Engineer: The target is a JAB domain-containing protein from unclassified Elusimicrobiota, possibly just one domain of it: MKSLIFEKSAWDHMVRSSEAGYPKEVCGLLFGKDGDGPVTKVEILSNVLDEKHAARLEALKAAGAVNLPENRMGRGGAFEFLIDPEEHYRKVTAAQKEGLDQTGLFHSHPDHPAQPSATDAAQPMLSGWSNIIVAVHQGKFKEARAFVRETENSAFQPQEIVVK

The starting minibinder is: MKLYRKLRNLFFAFFWLFRMGFLTPEIKERFLELYEIYEKNRDKLSDDERKELDKFYEKIDLDDVREQLKKLQ

Predicted starting complex, target first:
Amino acid sequence: MKSLIFEKSAWDHMVRSSEAGYPKEVCGLLFGKDGDGPVTKVEILSNVLDEKHAARLEALKAAGAVNLPENRMGRGGAFEFLIDPEEHYRKVTAAQKEGLDQTGLFHSHPDHPAQPSATDAAQPMLSGWSNIIVAVHQGKFKEARAFVRETENSAFQPQEIVVK
Amino acid sequence: MKLYRKLRNLFFAFFWLFRMGFLTPEIKERFLELYEIYEKNRDKLSDDERKELDKFYEKIDLDDVREQLKKLQ
């Protein structure tokens, strides 16, 4: 199993942002040079299911809802977080212009272990991306764990994290 | 040299947009631009890479997307 390596500044940004967002879930993207090597940049994203983004969620529904798939129904039942798809696209595009690309993503678990929930395990992600779960208990970082899938629907496998 | 990885990450972002139902005219136009870049560069990719990329849009009717955009002009 290849270890997931973080540059310290990227690691600290992810951890401190997760603490600052407590007690809400924080989510974001991991970037490395050409989508490989160490994580050198972390971008925090809006969680669209947060009530402060309700107007954005409604605008997204209204602007493009003509042929909606079943996954809209899943938002109400099982999601712990929902990344704004347009913000995601914009961040990946910007990173690629800088010679970076997405290597994975993370989200925080306020007052819960750094273990994938059944909801996390059911979410699609690209094979090879690292999924990091950052546990924040009572506003303080507790632990982070990384998981990788070989396919979109396979079981998460643990991945060692190294901060340099 | 990382053309496949760049295309895969962008196609995934659009696949997720389509799957979540966020289909604005701007998103449709950006997707068609990506698709044209992919088509023009198919010879730089392996057979396996092309198969993986094609999965992201196999349920999308490209002609229907083009027609819907024409009606808005």

Analyst: Nothing here is measured; all structures and effects on binding are computed predictions.

Engineer: Take N9Y, F12W, R19Y and M20I, in the binder's first helix. N9 hydrogen-bonds to target D101 and Q102, F12 nestles among H88, M125, L126 and W129, R19 grazes P69 and N71, and M20 meets L82. Does this candidate outperform the starting design, our parent?

Analyst: No, it's predicted to underperform badly, with no reliable placement on the target. Larger rings at 9 and 12 may crowd the interface.

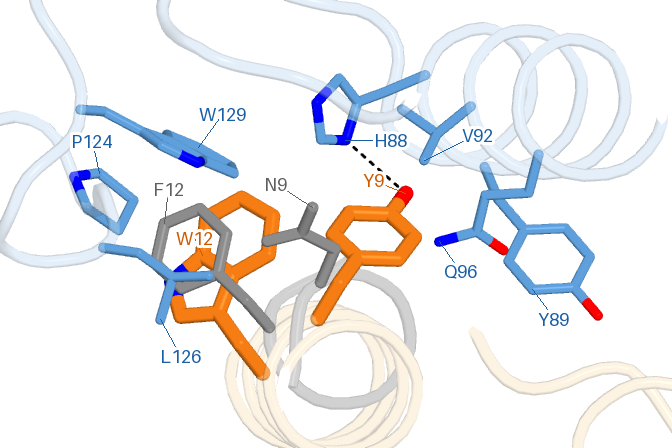
N9Y and F12W near target H88, L126 and W129, with old side chains gray, new ones orange and target residues blue. These views use one predicted model apiece and draw its polar contacts as dashes; the text counts only contacts that most of the models share.

Engineer: Assume R5K, R19K and G21K. R5 bonds to target G35 and D36, while R19 and the loop's G21 make only glancing contact. Does predicted binding drop?

Analyst: Yes, it drops. K5 keeps both bonds but fits less closely against G35, and binder F56 leaves target L126. The cause is unclear.

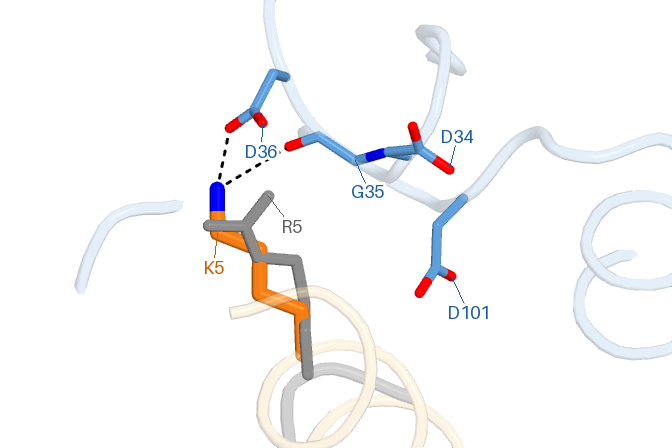
R5K beside target G35 and D36.

Engineer: Next come R19K, M20A, F22L and R30Q. R19 skims target P69, M20 meets L82, the loop's F22 rests on L60 and P85, and R30, in helix two, brushes Y89. Stronger or weaker?

Analyst: Stronger in the prediction, so this becomes the parent. The binder shifts: A20 meets target A65, Q30 hydrogen-bonds to Y89, and R8 and N9 gain bonds to S127 and W129. Smaller side chains at 20 and 22 may let it settle better.

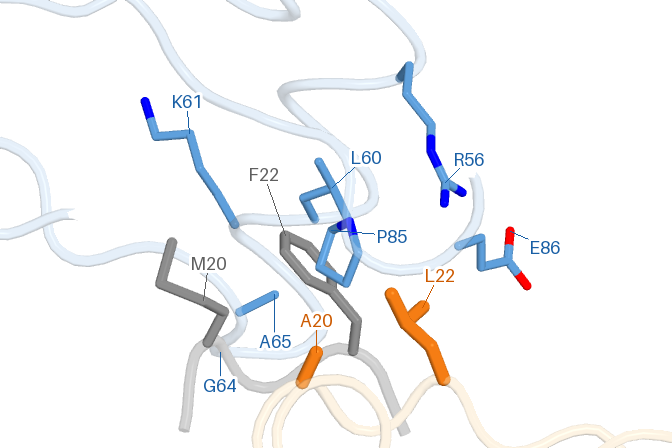
M20A and F22L near target L60, A65 and P85.

Engineer: Now K2N, L10Y and F12V. K2 pairs with target D34, L10 touches Q96, and F12 fills the pocket between H88 and W129. Does that outperform the parent?

Analyst: No, it's predicted to underperform. The binder moves and Y10 adds target T93, but the D34 salt bridge goes and V12 retains only M125 and W129. Valine probably underfills the pocket.

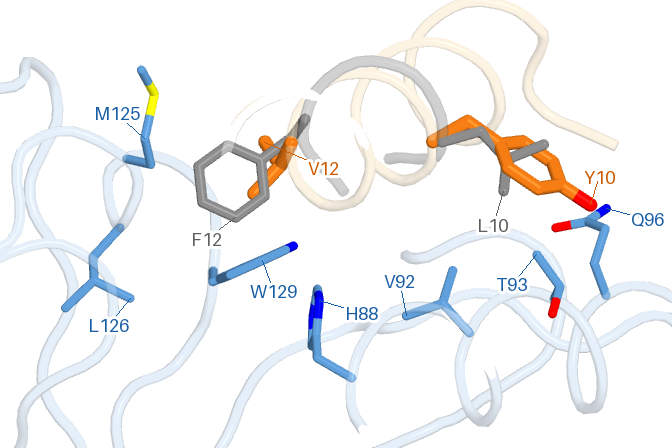
F12V and L10Y near target T93, M125 and W129.

Engineer: Suppose R8Y, L17V and I27A. R8 lies along target L126 and hydrogen-bonds to S127, L17 covers P85, E86 and Y89, and I27 also meets Y89. Is a drop expected?

Analyst: Yes. Y8 loses the S127 bonds and V17 no longer reaches E86, either of which could weaken the grip.

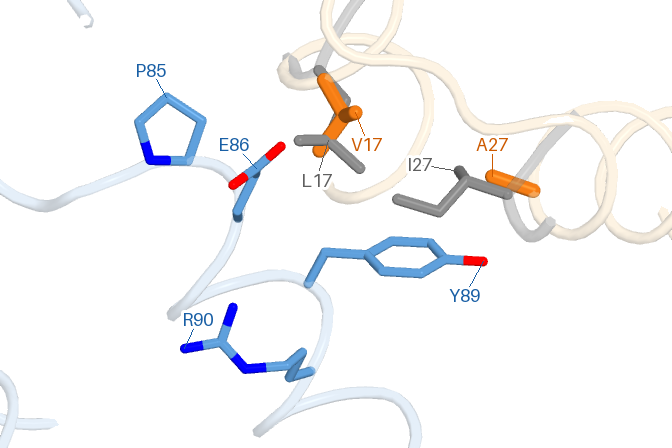
L17V and I27A facing target P85, E86 and Y89.

Engineer: What about K6N, R8N and F56I? K6 holds target Q96, R8 holds L126 and S127, and F56, in helix three, grazes L126. Stronger or weaker?

Analyst: Much weaker, the prediction suggests, with no dependable bound arrangement. Asparagine may be too short to replace arginine at 8.

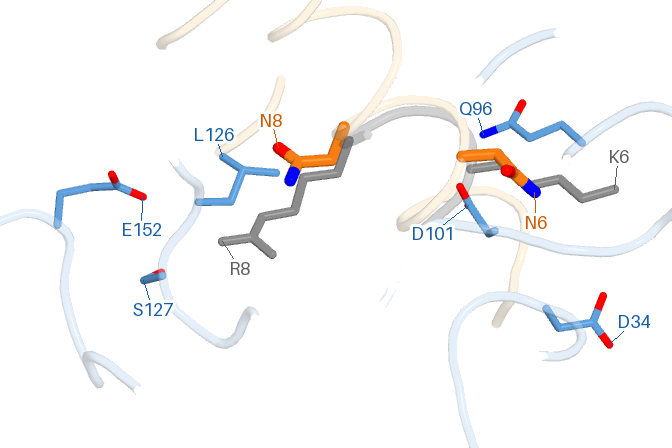
K6N and R8N, laid onto the parent's pose, near target Q96 and S127.

Engineer: Consider R8D, L17F and F56R. R8 bonds to target S127, L17 covers P85 through Y89, and F56 skims L126. Does this beat the parent?

Analyst: No, it's predicted to fall far behind. F17 keeps leucine's partners and R56 pairs with target E152, but D8 loses S127 and binder N9 loses D101. The new salt bridge apparently cannot compensate.

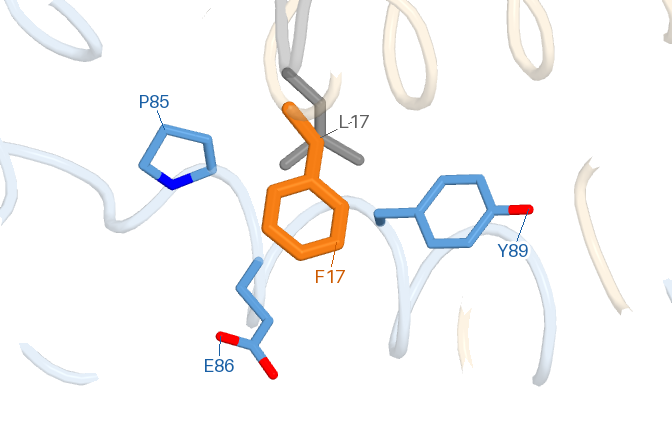
L17F against target P85, E86 and Y89.

Engineer: Assume K6L, R8W, L10M and Q30L. K6 and L10 touch target Q96, while R8 and Q30 hydrogen-bond to S127 and Y89. Does predicted binding drop?

Analyst: Yes, steeply, and no trustworthy pose emerges. Trading polar groups for hydrophobic ones plausibly sacrifices those hydrogen bonds.

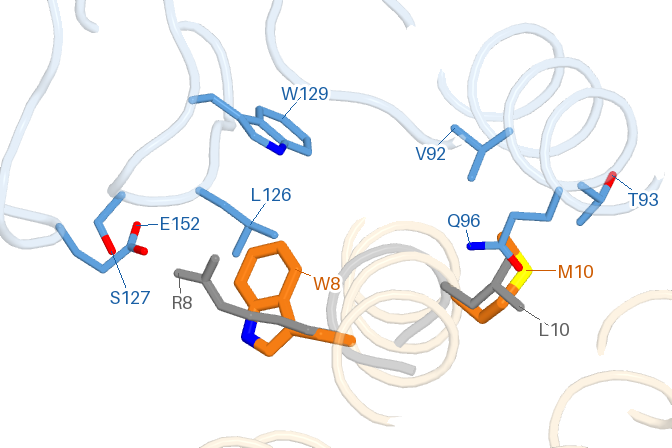
R8W and L10M, laid onto the parent's pose, near target Q96 and S127.

Engineer: Take K6R, R8E, N9Q and L22F. K6 meets target Q96, R8 bonds to S127, N9 to D101, Q102 and W129, and L22 brushes L60. Stronger or weaker?

Analyst: Weaker, as modelled. R6 pairs with target D101 and F22 contacts L60, but Q9 loses the bonds to D101 and W129, and E8 those to S127. Glutamate cannot donate hydrogen bonds as arginine does, which may matter.

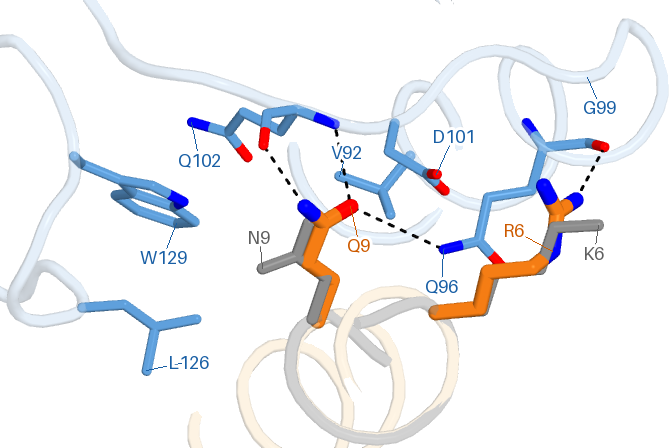
N9Q and K6R around target Q96, D101 and Q102.

Engineer: Next are R5K, L17I and A20F. R5 pairs with target D36, L17 covers P85, E86 and Y89, and A20 meets A65. Does this outperform the parent?

Analyst: No, it's predicted to do far worse. F20 gains target V66, L82 and P85, yet I17 loses E86 and binder W16 leaves I83 and H88. The added ring may prop the helix away.

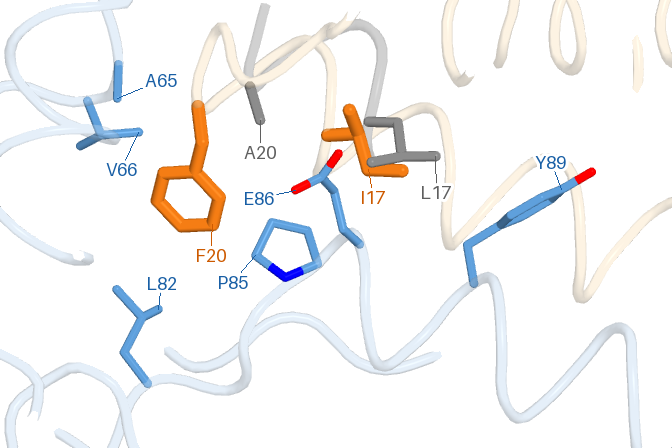
A20F and L17I near target A65, L82 and P85.

Engineer: Suppose K2D, F12Y and L17S. K2 pairs with target D34, F12 fills its pocket, and L17 spans P85 to Y89. Is a drop expected?

Analyst: Yes, a large one. The binder shifts, D2 disengages, Y12 loses target H88 and P124, and S17 keeps only P85. Hydroxyl groups probably suit these largely nonpolar patches poorly.

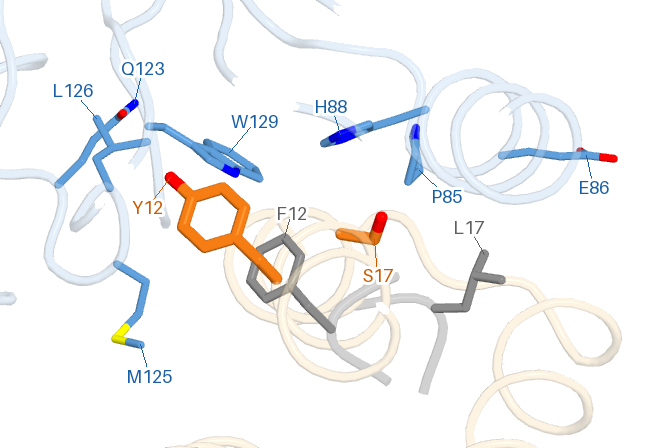
F12Y and L17S near target P85, H88 and M125.

Engineer: Now K2Q, R5K and E26D. K2 and R5 form salt bridges with target D34 and D36, and E26, in helix two, grazes R90. Stronger or weaker?

Analyst: Neither; it's predicted to be equivalent, and the parent stays. Q2 gives up its salt bridge, K5 keeps one, and D26 gains one with R90. These changes may cancel or simply matter little.

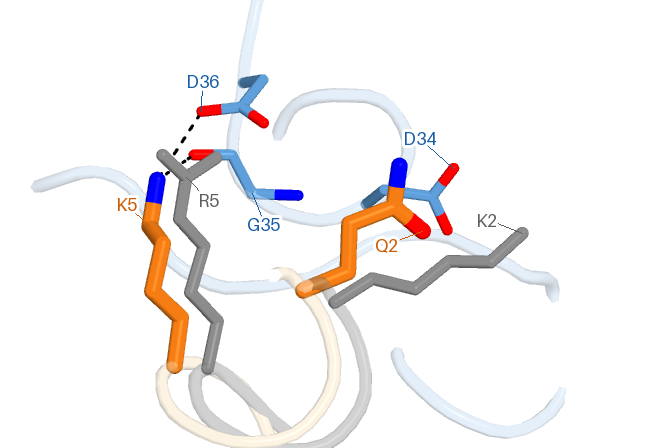
R5K and K2Q beside target D34 and D36.

Engineer: Consider F12R, W16E and L22H. F12 occupies its pocket, W16 lies over target I83, P85, H88 and P124, and L22 brushes E86. Does this beat the parent?

Analyst: No, it's predicted to underperform. E16 and H22 make little or no contact. R12 bonds to the backbone of target S127 while binder R8 lets go, so the arginines may compete.

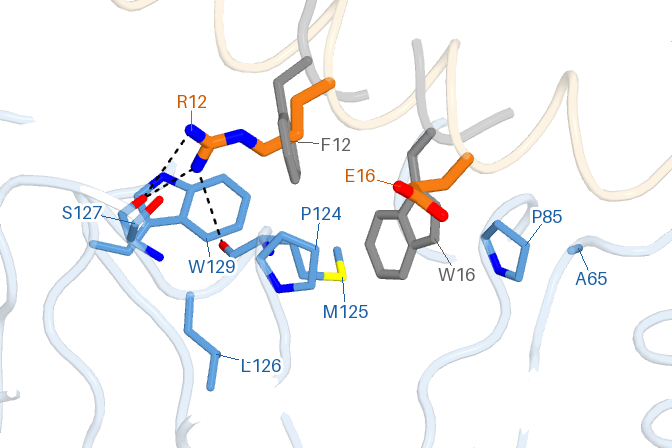
F12R and W16E near target P85, S127 and W129.

Engineer: Assume L10I, W16Q and Q30K. L10 touches target Q96, W16 covers I83, P85, H88 and P124, and Q30 bonds to Y89. Does predicted binding drop?

Analyst: No, it stays about level, and the parent remains. Q16 and K30 make only faint contact, but I10 reaches target Y89, V92 and T93, perhaps offsetting the losses.

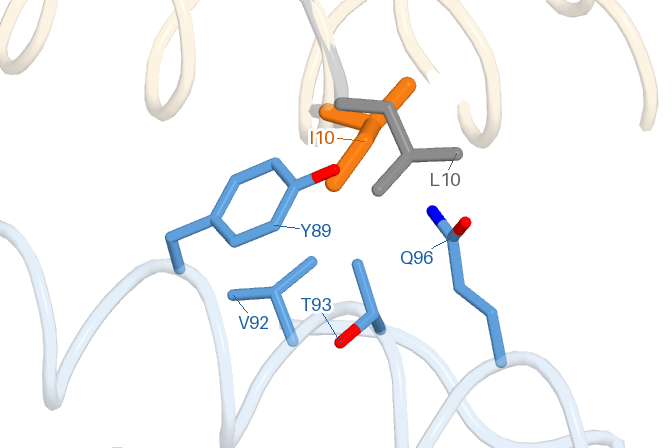
L10I against target Y89, V92 and T93.

Engineer: Take K6R, A13V, L22V and Q30V. K6 holds target Q96, A13 and Q30 meet Y89, and L22 skims E86. Stronger or weaker?

Analyst: Weaker, by the prediction. V13 adds target H88 and V92, but binder W16 loses I83, P85 and H88, and the hydrogen bonds from 6 and 30 disappear. Extra bulk at 13 may lift the helix.

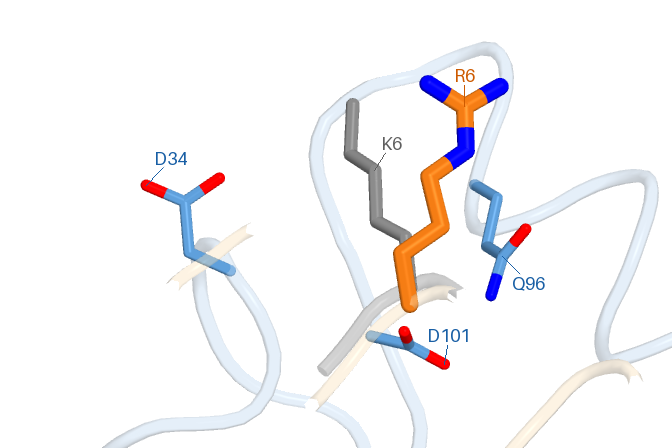
K6R near target Q96 and D101.

Engineer: Next are K6M, G21K and Y57F. K6 touches target Q96 and bonds to it through the backbone; G21 and Y57 have no lasting partner. Does this outperform the parent?

Analyst: Yes, it's predicted to, and it becomes the parent. M6 keeps the backbone bond, K21 grazes target A63, and F57 stays clear. The contacts don't explain the gain.

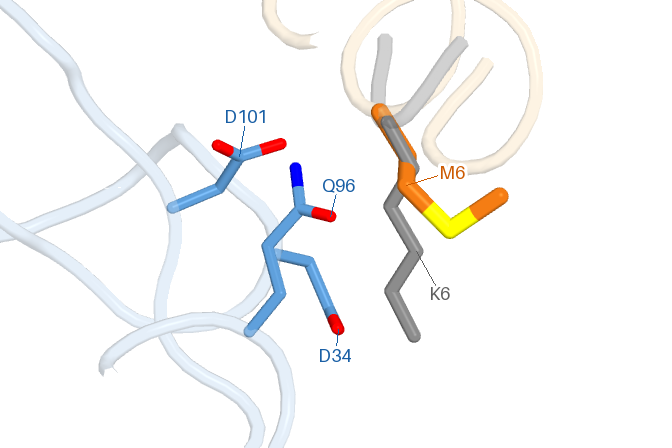
K6M near target Q96 and D101.

Engineer: Suppose N9Y, L10Q and F12V. N9 bonds to target D101, Q102 and W129, L10 touches Q96, and F12 fills its pocket. Is a drop expected?

Analyst: Yes, a sharp one. The binder moves, Y9 turns to target S127 and G128, Q10 bonds to T93, and V12 loses contact altogether. Binder R8 also leaves L126. An empty pocket is a likely cost.

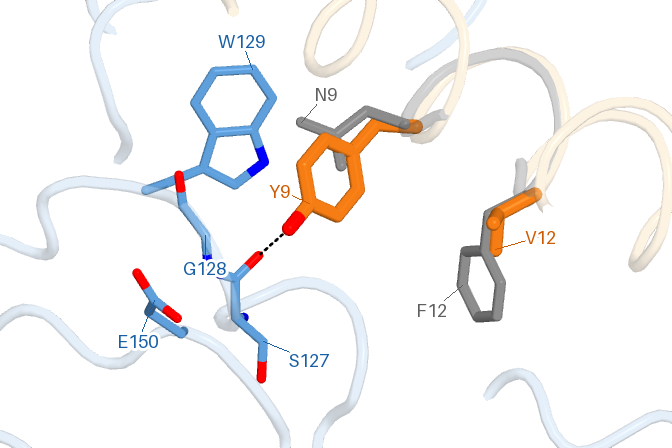
N9Y and F12V near target S127, G128 and W129, with the old binder laid onto the new pose.

Engineer: Now K2H, M6H, A20Y and Q30M. K2 touches target D34, M6 bonds to Q96, A20 meets A65, and Q30 bonds to Y89. Stronger or weaker?

Analyst: Far weaker, as computed. The binder shifts, Y20 lands on target P69, M30 cannot keep the Y89 bond, and R8 loses the S127 backbone. A ring at 20 again seems too bulky.

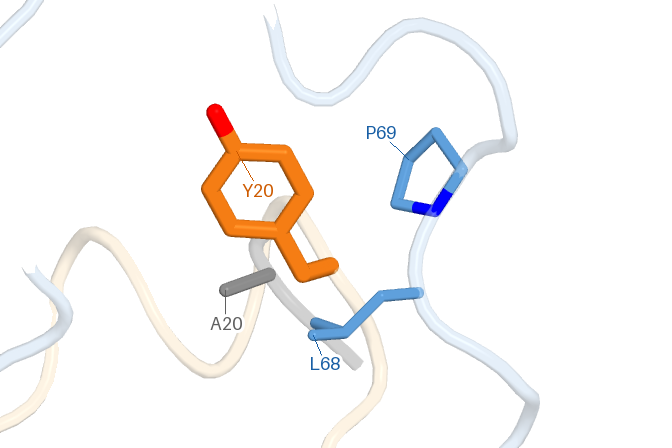
A20Y near target L68 and P69, with the old binder laid onto the new pose.

Engineer: Consider R5N, L62V and Q68E. R5 touches target G35 and pairs with D36, while L62 and Q68, in helix four, have no steady partner. Does this beat the parent?

Analyst: Yes, it's predicted to, so these substitutions are kept. N5 meets target D34, and binder M6 and L10 settle against Q96 and T93. Yet the D36 salt bridge goes, as do N9's bonds to D101 and W129, so the reason is uncertain.

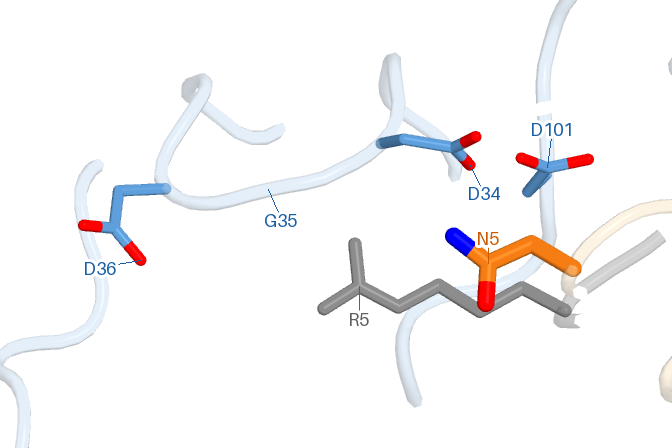
R5N beside target D34, G35 and D36.

Engineer: Which design comes out best?

Analyst: That last candidate, with a confidently modelled interface and predicted binding far better than the start's: MKLYNMLRNLFFAFFWLFKAKLLTPEIKEQFLELYEIYEKNRDKLSDDERKELDKFFEKIDVDDVREELKKLQ

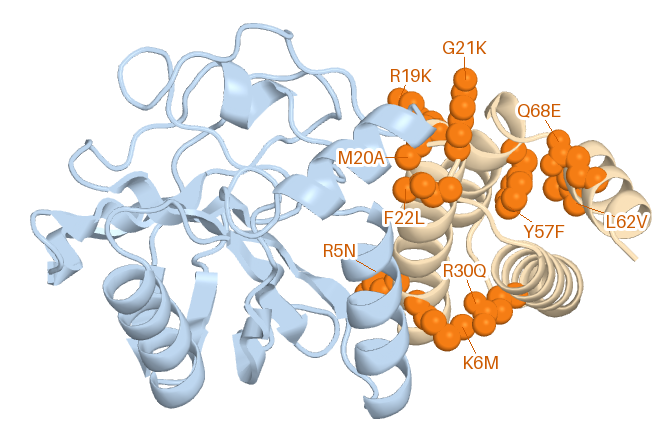
The final complex, target pale blue and binder pale orange, with side chains that differ from the start as orange spheres.

Engineer: What does this target want from a binder?

Analyst: The predictions favor an interface carried by the first helix, though grouped substitutions leave individual credit uncertain. They favor phenylalanine at 12 for the target's H88, P124, M125, L126 and W129 pocket, arginine at 8 for L126 and S127, asparagine at 9 for Q102, and leucine at 17 for P85, E86 and Y89. Every candidate changing any of these fares worse.

Alanines at 13 and 20 seem to let the helix sit close, supported by binder L22 near target P85, and I27 and Q30 at Y89. Binder W16 covers a broad patch, though glutamine is tolerated alongside L10I and Q30K, and the salt bridges from 2 and 5 appear dispensable. The predictions argue against acids at 8, rings at 9 or 20, and small or polar side chains at 12 and 17.